Editing a nanobody against a bacterial helix-turn-helix domain

The target, a helix-turn-helix domain from Pseudomonadota: MDLQAIFTTRFKQARKAKKLTQEQLGIAIGLDEFVASTRINRYEKGIHLPDLQTLARIAEILDVPPAFFFAEDVLAENILIFKMNNNEKKASMKTNPLQNKFSDLK

The starting nanobody: QVQLQESGGGLVQAGGSLRLSCTVSGRTGSIGVMGWFRQAAGKGREFVAAMIEKINFTYHTDSVKGRFTISKDSAKNTMYLQMNSLKPEDTAVYYCAHANRPGYVNRPSGYDNWGQGTQVTVSS

Backbone model:
């Protein structure tokens, strides 16, 4: 398992899905405009890894669970499907002791 | 010393439109990093959209993408939020925010200055 290759593939996939340039993503997570594209490009090429705080910001901007960045093909797809189903479940949630207990765990 | 003044809020029926304005004073040239947030009753401030004029950057949260458009009038130091196809869930107090330097656009902590807010109410 080449975790770096998985990360760079998923990073670029998520960025392109949001239709953000490397510069735009970097700016959105708080990088200076003069270094934004270079820094994001280095993450995407696998030259540097973002720290966890930076990765959390990236994941939030790209609207993917952080786990997506480390998942191979089928698992990555299932993570996105699970996120989407969980959002729909919250929107249609009814009063149910078990369901309420899980939603309270937040 | 940056000061922000929102205007344009009001009551509108679902499907309607409103245009919010945010006038920036106490700064010359580029208006810096600007953002719109909203706060529904009982909730925290939620990111809506951000703009950096200097580099033609705009970014909208997914729930408003395609319905809301952020823009500016540099001659008036004014940022706008055009809100179309409004829904009851868009009901909130809308705040404009400003930062002198880039920060994380999705969170209030990324901004240094805030307006007082303008109420938007969308009736069904």
């Amino acid at each position: 398992m080449d975790l770096q290759a998985i990360f760079t593939t998923r990073f670029k996939q998520a960025r392109k899905a949001k239709k953000l340039t490397q510069e735009q993503l970097g700016i959105a997570i708080g990088l200076d405009e003069f270094v934004a594209s270079t820094r994001i490009n280095r993450y995407e090429k696998g030259i540097h890894l973002p720290d966890l705080q930076t990765l959390a910001r990236i994941a939030e901007i790209l609207d993917v669970p952080p786990a997506f960045f480390f998942a191979e093909d089928v698992l990555a797809e299932n993570i996105l499907i699970f996120k989407m189903n969980n959002n729909e479940k919250k929107a249609s949630m009814k009063t149910n002791p078990l369901q309420n207990k899980f939603s309270d765990l937040k | 010393q940056v000061q922000l003044q929102e205007s344009g809020g009001g009551l509108v029926q679902a499907g309607g439109s409103l245009r919010l304005s945010c006038t920036v004073s106490g700064r010359t040239g580029s208006i810096g990093v600007m953002g719109w947030f909203r706060q529904a009753a009982g909730k925290g401030r939620e990111f809506v959209a951000a703009m950096i004029e200097k580099i033609n950057f705009t970014y909208h949260t997914d729930s408003v993408k395609g319905r809301f458009t952020i823009s500016k009038d540099s001659a008036k130091n004014t940022m706008y939020l055009q809100m179309n196809s409004l829904k009851p869930e868009d009901t909130a107090v809308y705040y404009c925010a400003h930062a002198n330097r880039p920060g994380y656009v999705n969170r209030p902590s990324g901004y240094d200055n805030w307006g007082q807010g303008t109420q938007v109410t969308v009736s069904s």

The site centers on two helical stretches of the target. One carries Gln24, Ile27, Ala28 and Ile29, and the other Arg57, Glu60 and Ile61. The binder's CDR2 and CDR3 loops cover this largely hydrophobic patch, with salt bridges around it to the target's Lys18, Glu33 and Glu60.

Every structure and binding effect here is a computed prediction, not a measurement. Numbering runs sequentially along each chain, with no antibody scheme. Edits are always in the binder, and each design is compared with the current lead, initially the starting nanobody.

The pair p.Ile55Val and p.Tyr104Ser is expected to weaken the complex. In the lead, CDR2's Ile55 rests on the target's Ile27, while CDR3's Tyr104 lies against its Ile29, Arg57, Glu60 and Ile61 and hydrogen-bonds to Glu60. Both replacements remove hydrophobic surface, a plausible cause, but no reliable pose emerges.

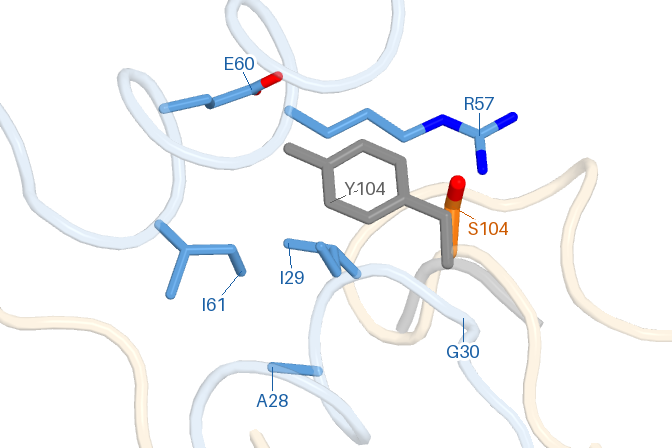
The p.Tyr104Ser edit, overlaid on the earlier pose near target Ile29, Arg57, Glu60 and Ile61, with the old side chain gray, the new one orange and target residues blue. Only one of the repeated predictions is pictured each time, with dashes for its possible hydrogen bonds; some don't hold up in repeat predictions, and the text doesn't count them.

With p.Ser30Arg and p.Ile55Arg, predicted binding ends up much better. CDR1's Ser30 has no stable contact, but Arg30 forms a salt bridge to the target's Glu33 and leans on its Phe34, while the binder's Lys54 loses its own bridge to Glu33. Arg55 keeps the Ile27 packing and adds a bridge to the target's Glu23. Arginine offers both reach and charge, which probably suits this acidic rim, though the edits cannot be credited separately. This becomes the current lead.

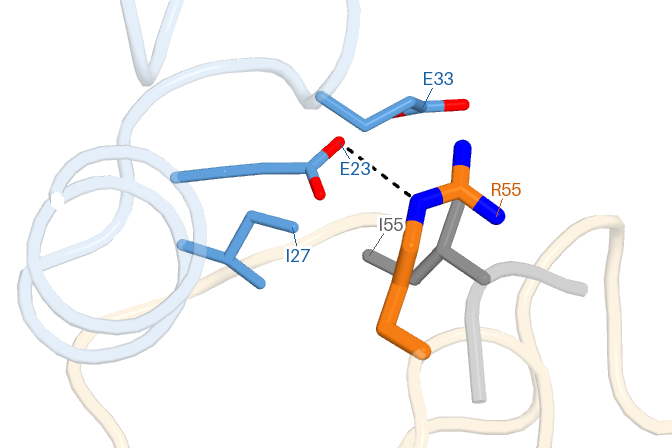
The p.Ile55Arg edit with target Glu23, Ile27 and Glu33.

Combining p.Arg30Lys and p.Arg55Lys appears to impair modelled binding severely. Lys30 finds no lasting partner, and Lys55 only grazes the target's Glu33. Both arginine bridges and their packing disappear although the charge is unchanged, suggesting that the longer side chain and flat guanidinium group matter.

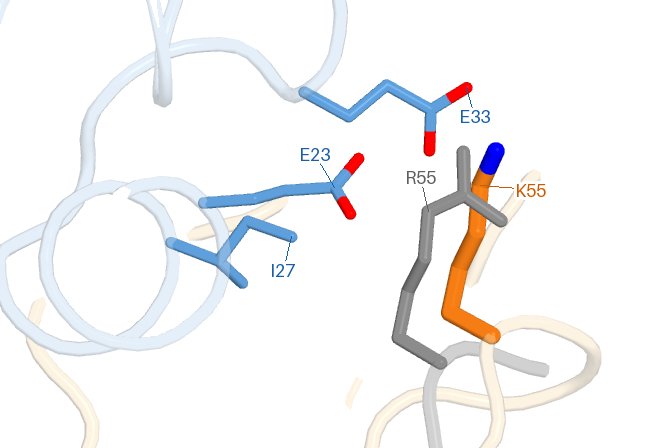
The p.Arg55Lys edit with target Glu23, Ile27 and Glu33.

The edits p.Arg55His and p.Phe57Tyr are expected to weaken the complex. His55 trades the target's Glu23 and Ile27 for a hydrogen bond to Glu33. CDR2's Phe57 sits on the target's Leu20, Gln24 and Ala28, whereas Tyr57 meets Gln24, Ile27 and Glu23, hydrogen-bonding to the last. The binder's Lys54 takes the Glu33 bridge back from Arg30, and its Tyr59 leaves Ile61 for Gln24. The new contacts apparently fail to repay those lost.

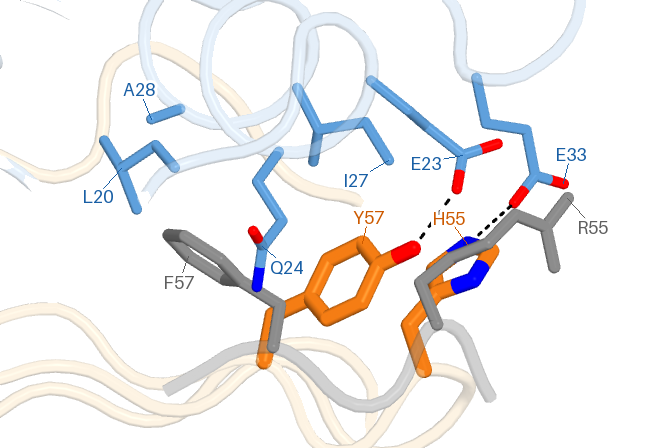
The p.Phe57Tyr and p.Arg55His edits amid target Leu20, Glu23, Gln24, Ile27, Ala28 and Glu33.

As for p.Pro102Phe, the binder is predicted to bind much worse. CDR3's Pro102 touches the target's Ile27, and the variant has no dependable pose. Proline's compactness or its restraint on the loop may be needed.

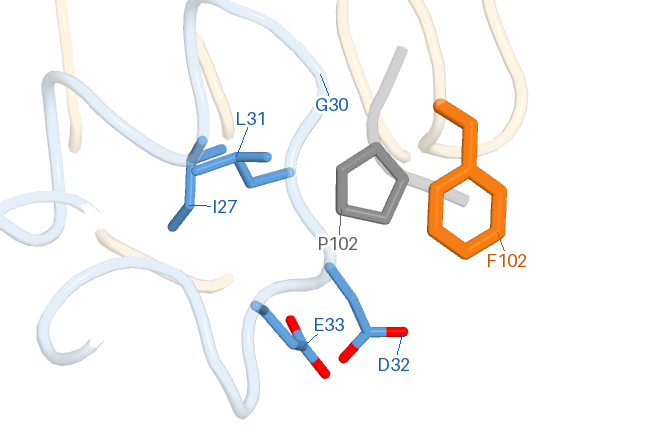
The p.Pro102Phe edit near target Ile27, Gly30, Leu31 and Asp32.

On its own, p.Tyr104Ser appears to impair predicted binding sharply. Serine hydrogen-bonds to the backbone of the target's Ile29 but gives up the ring's packing on Ile29, Arg57 and Ile61, and the bond to Glu60. The binder's Arg30 also loses its bridge, and its Arg107 approaches the like-charged target Arg57. A small polar group seems a poor substitute for a broad ring.

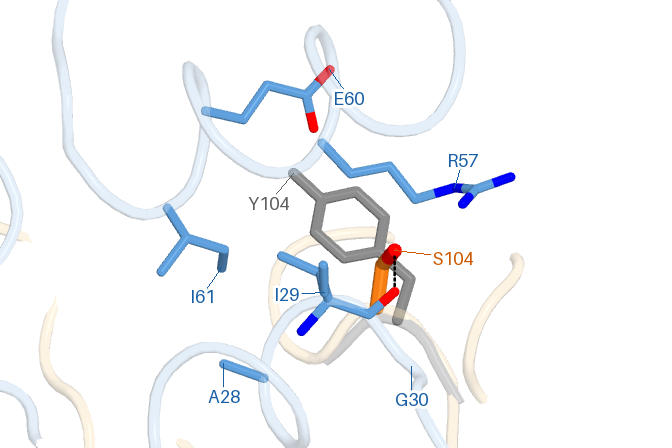
The p.Tyr104Ser edit with target Ile29, Arg57, Glu60 and Ile61.

The edit p.Tyr104Phe is expected to strengthen the complex. Removing the hydroxyl ends the hydrogen bond to the target's Glu60, yet the ring packs against Ile29, Arg57, Glu60 and Ile61. That bond may never have repaid the cost of taking the hydroxyl out of water. This design is now the current lead.

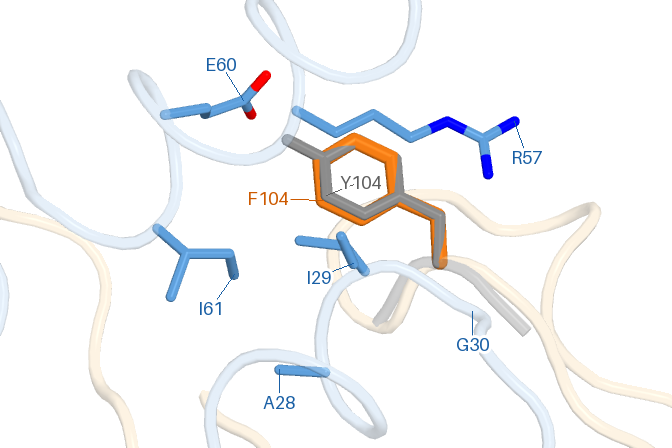
The p.Tyr104Phe edit with target Ile29, Arg57, Glu60 and Ile61.

With p.Tyr59Phe and p.Arg107Asn, modelled binding ends up far worse. CDR2's Phe59 still touches the target's Ile61 and adds Ala28, but lacks tyrosine's hydrogen bond to the Glu60 backbone. In CDR3, the short, neutral Asn107 loses arginine's salt bridge to Glu60. Either loss could be responsible.

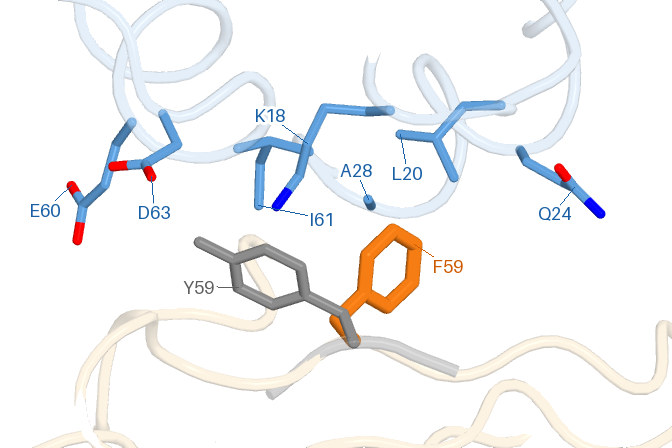
The p.Tyr59Phe edit near target Ala28, Glu60, Ile61 and Asp63.

The edit p.Phe104Ile appears to impair predicted binding greatly. Isoleucine still reaches the target's Ile29, Arg57 and Ile61, but not Glu60. Contacts elsewhere come and go without clearly explaining so large a drop. A branched side chain probably fits this surface less well than a flat ring.

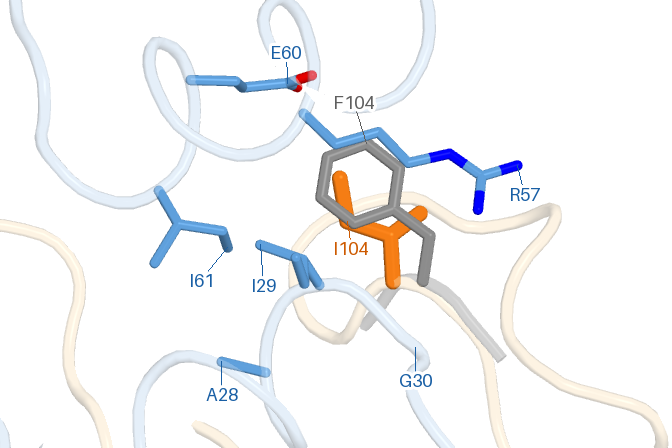
The p.Phe104Ile edit with target Ile29, Arg57, Glu60 and Ile61.

Together, p.Phe57Trp and p.Gly103Asn are expected to weaken the complex considerably. Trp57 leaves the target's Leu20 and Ala28 for Glu23 and Ile27, keeping Gln24. CDR3's Gly103 skims the target from Ile27 to Gly30, while Asn103 brushes only Gly30 and Arg57. The binder shifts and CDR1 loses its hold on Glu33 and Phe34, perhaps because of added bulk at either position.

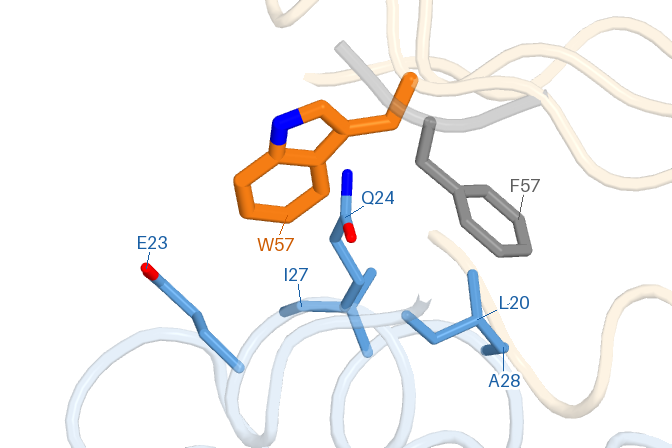
The p.Phe57Trp edit with target Leu20, Glu23, Gln24, Ile27 and Ala28.

As for p.Phe57Ser with p.Phe104Trp, predicted binding is much worse. One edit removes the ring on the target's Leu20, Gln24 and Ala28, and the other enlarges the ring on Ile29 and Ile61. With no trustworthy pose, tryptophan cannot be judged separately.

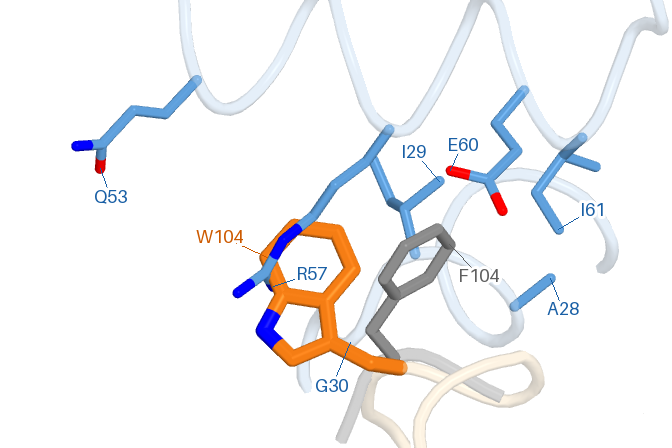
The p.Phe104Trp edit, overlaid on the earlier pose near target Ile29, Arg57, Glu60 and Ile61.

The pair p.Arg30Lys and p.Val105Phe appears to impair modelled binding severely. In the lead, Arg30 holds the target's Glu33 and Phe34, and CDR3's Val105 nestles against Ala28 with a backbone-to-backbone hydrogen bond. Lysine may fall short or the ring may crowd that bond, but the pose is too uncertain to tell.

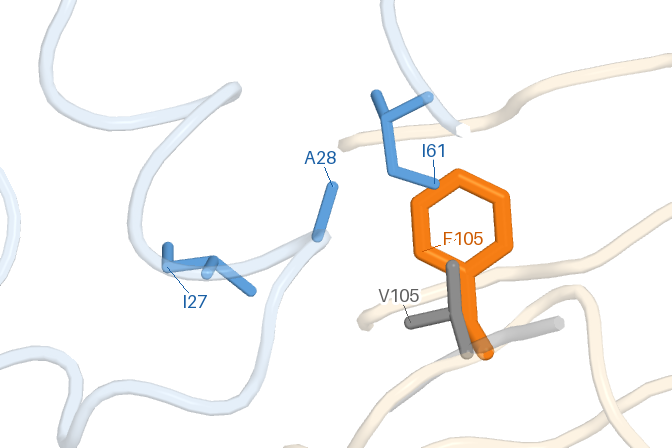
The p.Val105Phe edit near target Ile27, Ala28 and Ile61.

The edit p.Val105Ile is expected to leave the complex essentially unchanged. Isoleucine keeps both contacts with the target's Ala28 and also reaches Ile61. The extra carbon seems to fit without a clear benefit, so the lead keeps valine.

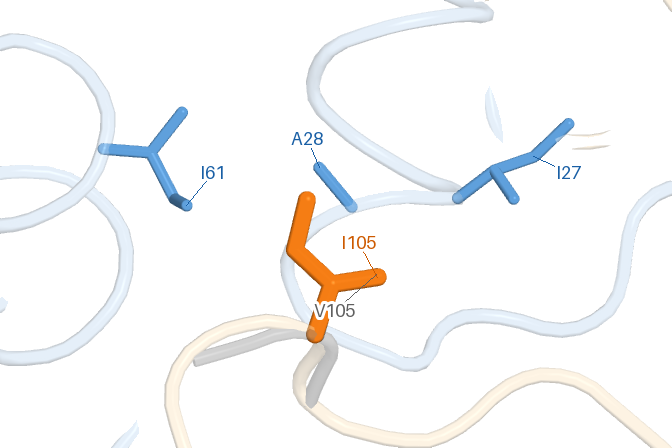
The p.Val105Ile edit with target Ile27, Ala28 and Ile61.

With p.Asn56Pro and p.Pro102Ile, the binder is predicted to bind far worse. In the current lead, CDR2's Asn56 makes a backbone hydrogen bond to the target's Gln24, and Pro102 lies along its Gly30, Leu31 and Asp32. No convincing pose results. Moving proline into one loop and out of another could disturb either loop's shape.

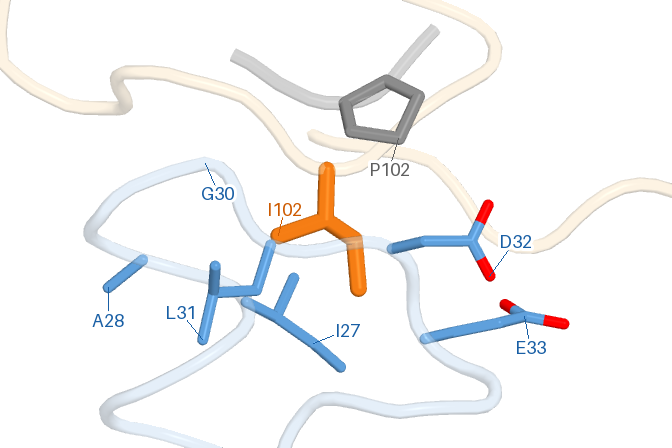
The p.Pro102Ile edit, overlaid on the earlier pose near target Gly30, Leu31 and Asp32.

Combining p.Tyr59Lys and p.Val105Pro appears to impair predicted binding greatly, and the pose is unresolved. Lysine removes the ring on the target's Ile61 and the hydroxyl by Glu60. Proline has no backbone NH, which may rule out the hydrogen bond to the target's Ala28.

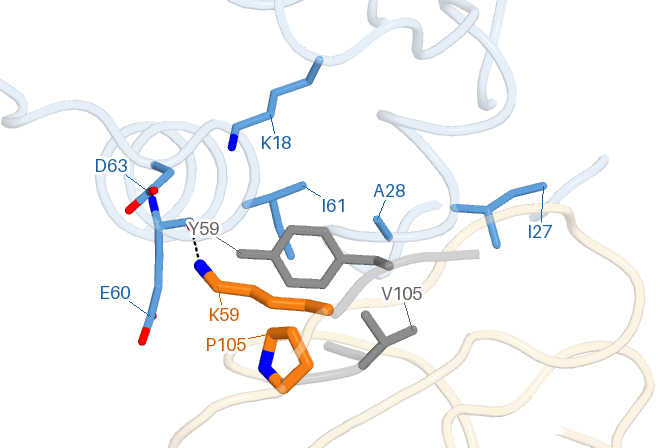
The p.Tyr59Lys and p.Val105Pro edits near target Ala28, Glu60 and Ile61.

The edits p.Val33Ser and p.Asn106Leu are expected to strengthen the complex. CDR1 position 33 has no stable target contact before or after. In CDR3, Leu106 gives up asparagine's hydrogen bond to the target's Glu60 but packs on both Glu60 and Ile61. The binder's Tyr59 and framework Lys65 also engage the target's Asp63. Wider hydrophobic cover is a plausible reason, though an indirect contribution from Ser33 remains possible. Both edits enter the current lead.

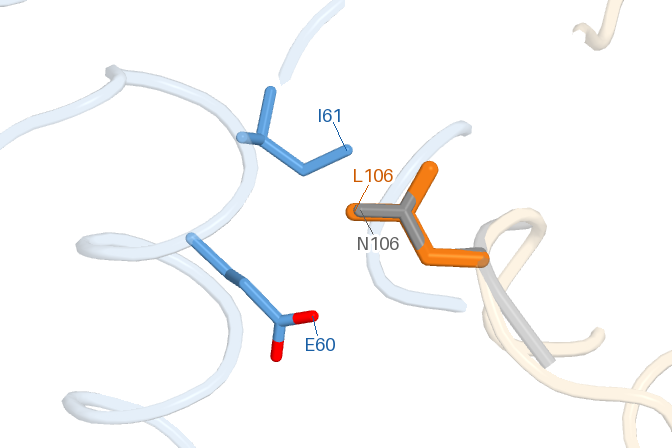
The p.Asn106Leu edit with target Glu60 and Ile61.

As for p.Tyr59Gly, modelled binding ends up much worse, with no reliable pose. Tyr59 packs on the target's Ile61 and Asp63 and hydrogen-bonds to Asp63 and the Glu60 backbone. Glycine removes the whole side chain, which suggests it is an anchor.

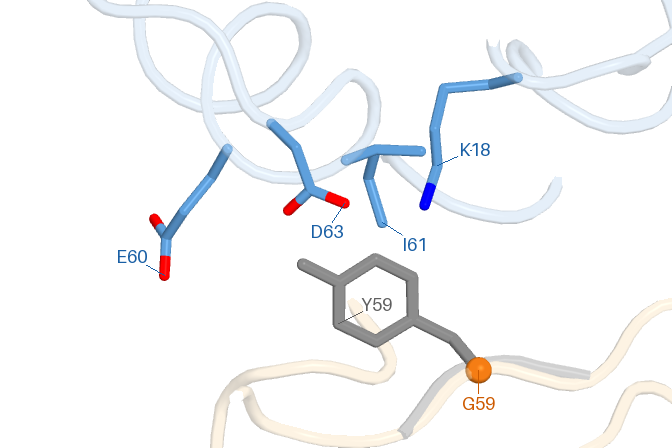
The p.Tyr59Gly edit, overlaid on the earlier pose near target Glu60, Ile61 and Asp63.

The edit p.Phe104Gly appears to impair predicted binding severely and also leaves the pose uncertain. No side chain remains to cover the target's Ile29, Arg57, Glu60 and Ile61, consistent with the ring being central.

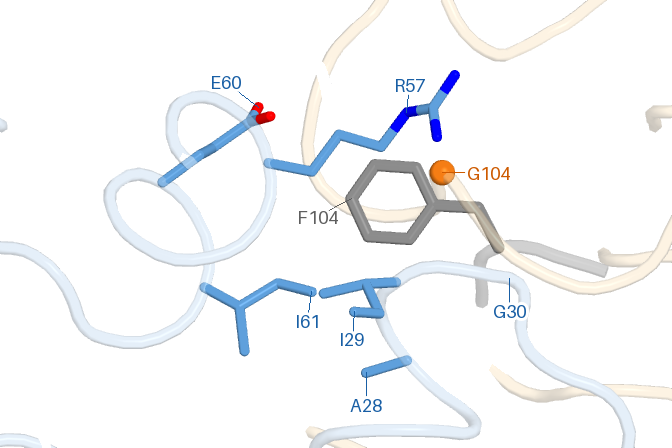
The p.Phe104Gly edit near target Ile29, Arg57, Glu60 and Ile61.

Together, p.Asn56Tyr and p.Val105Ala are expected to weaken the complex greatly. Tyr56 loses the backbone hydrogen bond to the target's Gln24, and Ala105 leaves Ala28, merely brushing Ile61. The binder shifts, breaking the Arg30 and Arg55 salt bridges. Either edit might have unseated it.

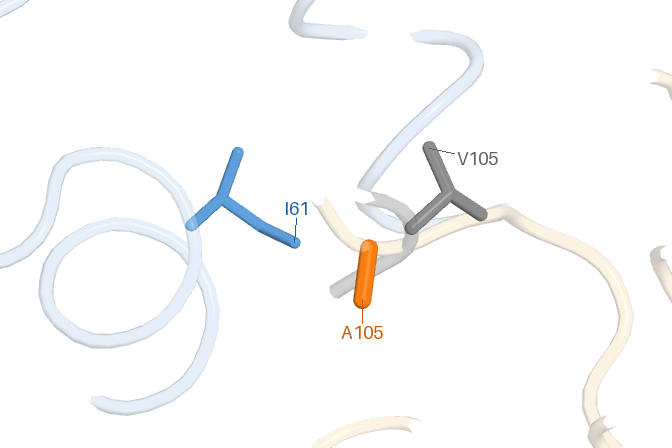
The p.Val105Ala edit by target Ile61, with the old binder overlaid on the new pose.

The best design overall carries p.Ser30Arg, p.Val33Ser, p.Ile55Arg, p.Tyr104Phe and p.Asn106Leu. It has a confidently modelled interface and is predicted to bind far better than the start.

Its sequence: QVQLQESGGGLVQAGGSLRLSCTVSGRTGRIGSMGWFRQAAGKGREFVAAMIEKRNFTYHTDSVKGRFTISKDSAKNTMYLQMNSLKPEDTAVYYCAHANRPGFVLRPSGYDNWGQGTQVTVSS

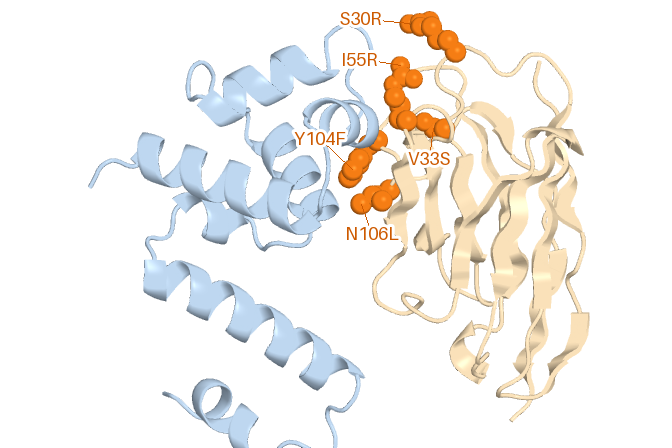
The whole final complex, with the target pale blue, the binder pale orange and side chains that differ from the start as orange spheres.

For this target, the predictions favor a hydrophobic center with long, basic side chains at the acidic rim. In the center, they favor phenylalanine at binder position 104, over the target's Ile29, Arg57, Glu60 and Ile61, and valine or isoleucine at 105, with its backbone bonded to Ala28. Tyrosine at 59 supplies both packing and hydrogen bonds, and proline at 102 is worth keeping. Phenylalanine at 57 and leucine at 106 extend the cover, though neither position was tested alone.

At the rim, the predictions favor arginines at binder positions 30, 55 and 107, facing the target's Glu33, Glu23 and Glu60 respectively, with all the evidence coming from paired edits. They argue against swapping lysine in for the first two, losing the ring at 104, stripping the side chain from 59, putting bulk at 102, or disturbing the backbone hydrogen bonds at 56 and 105.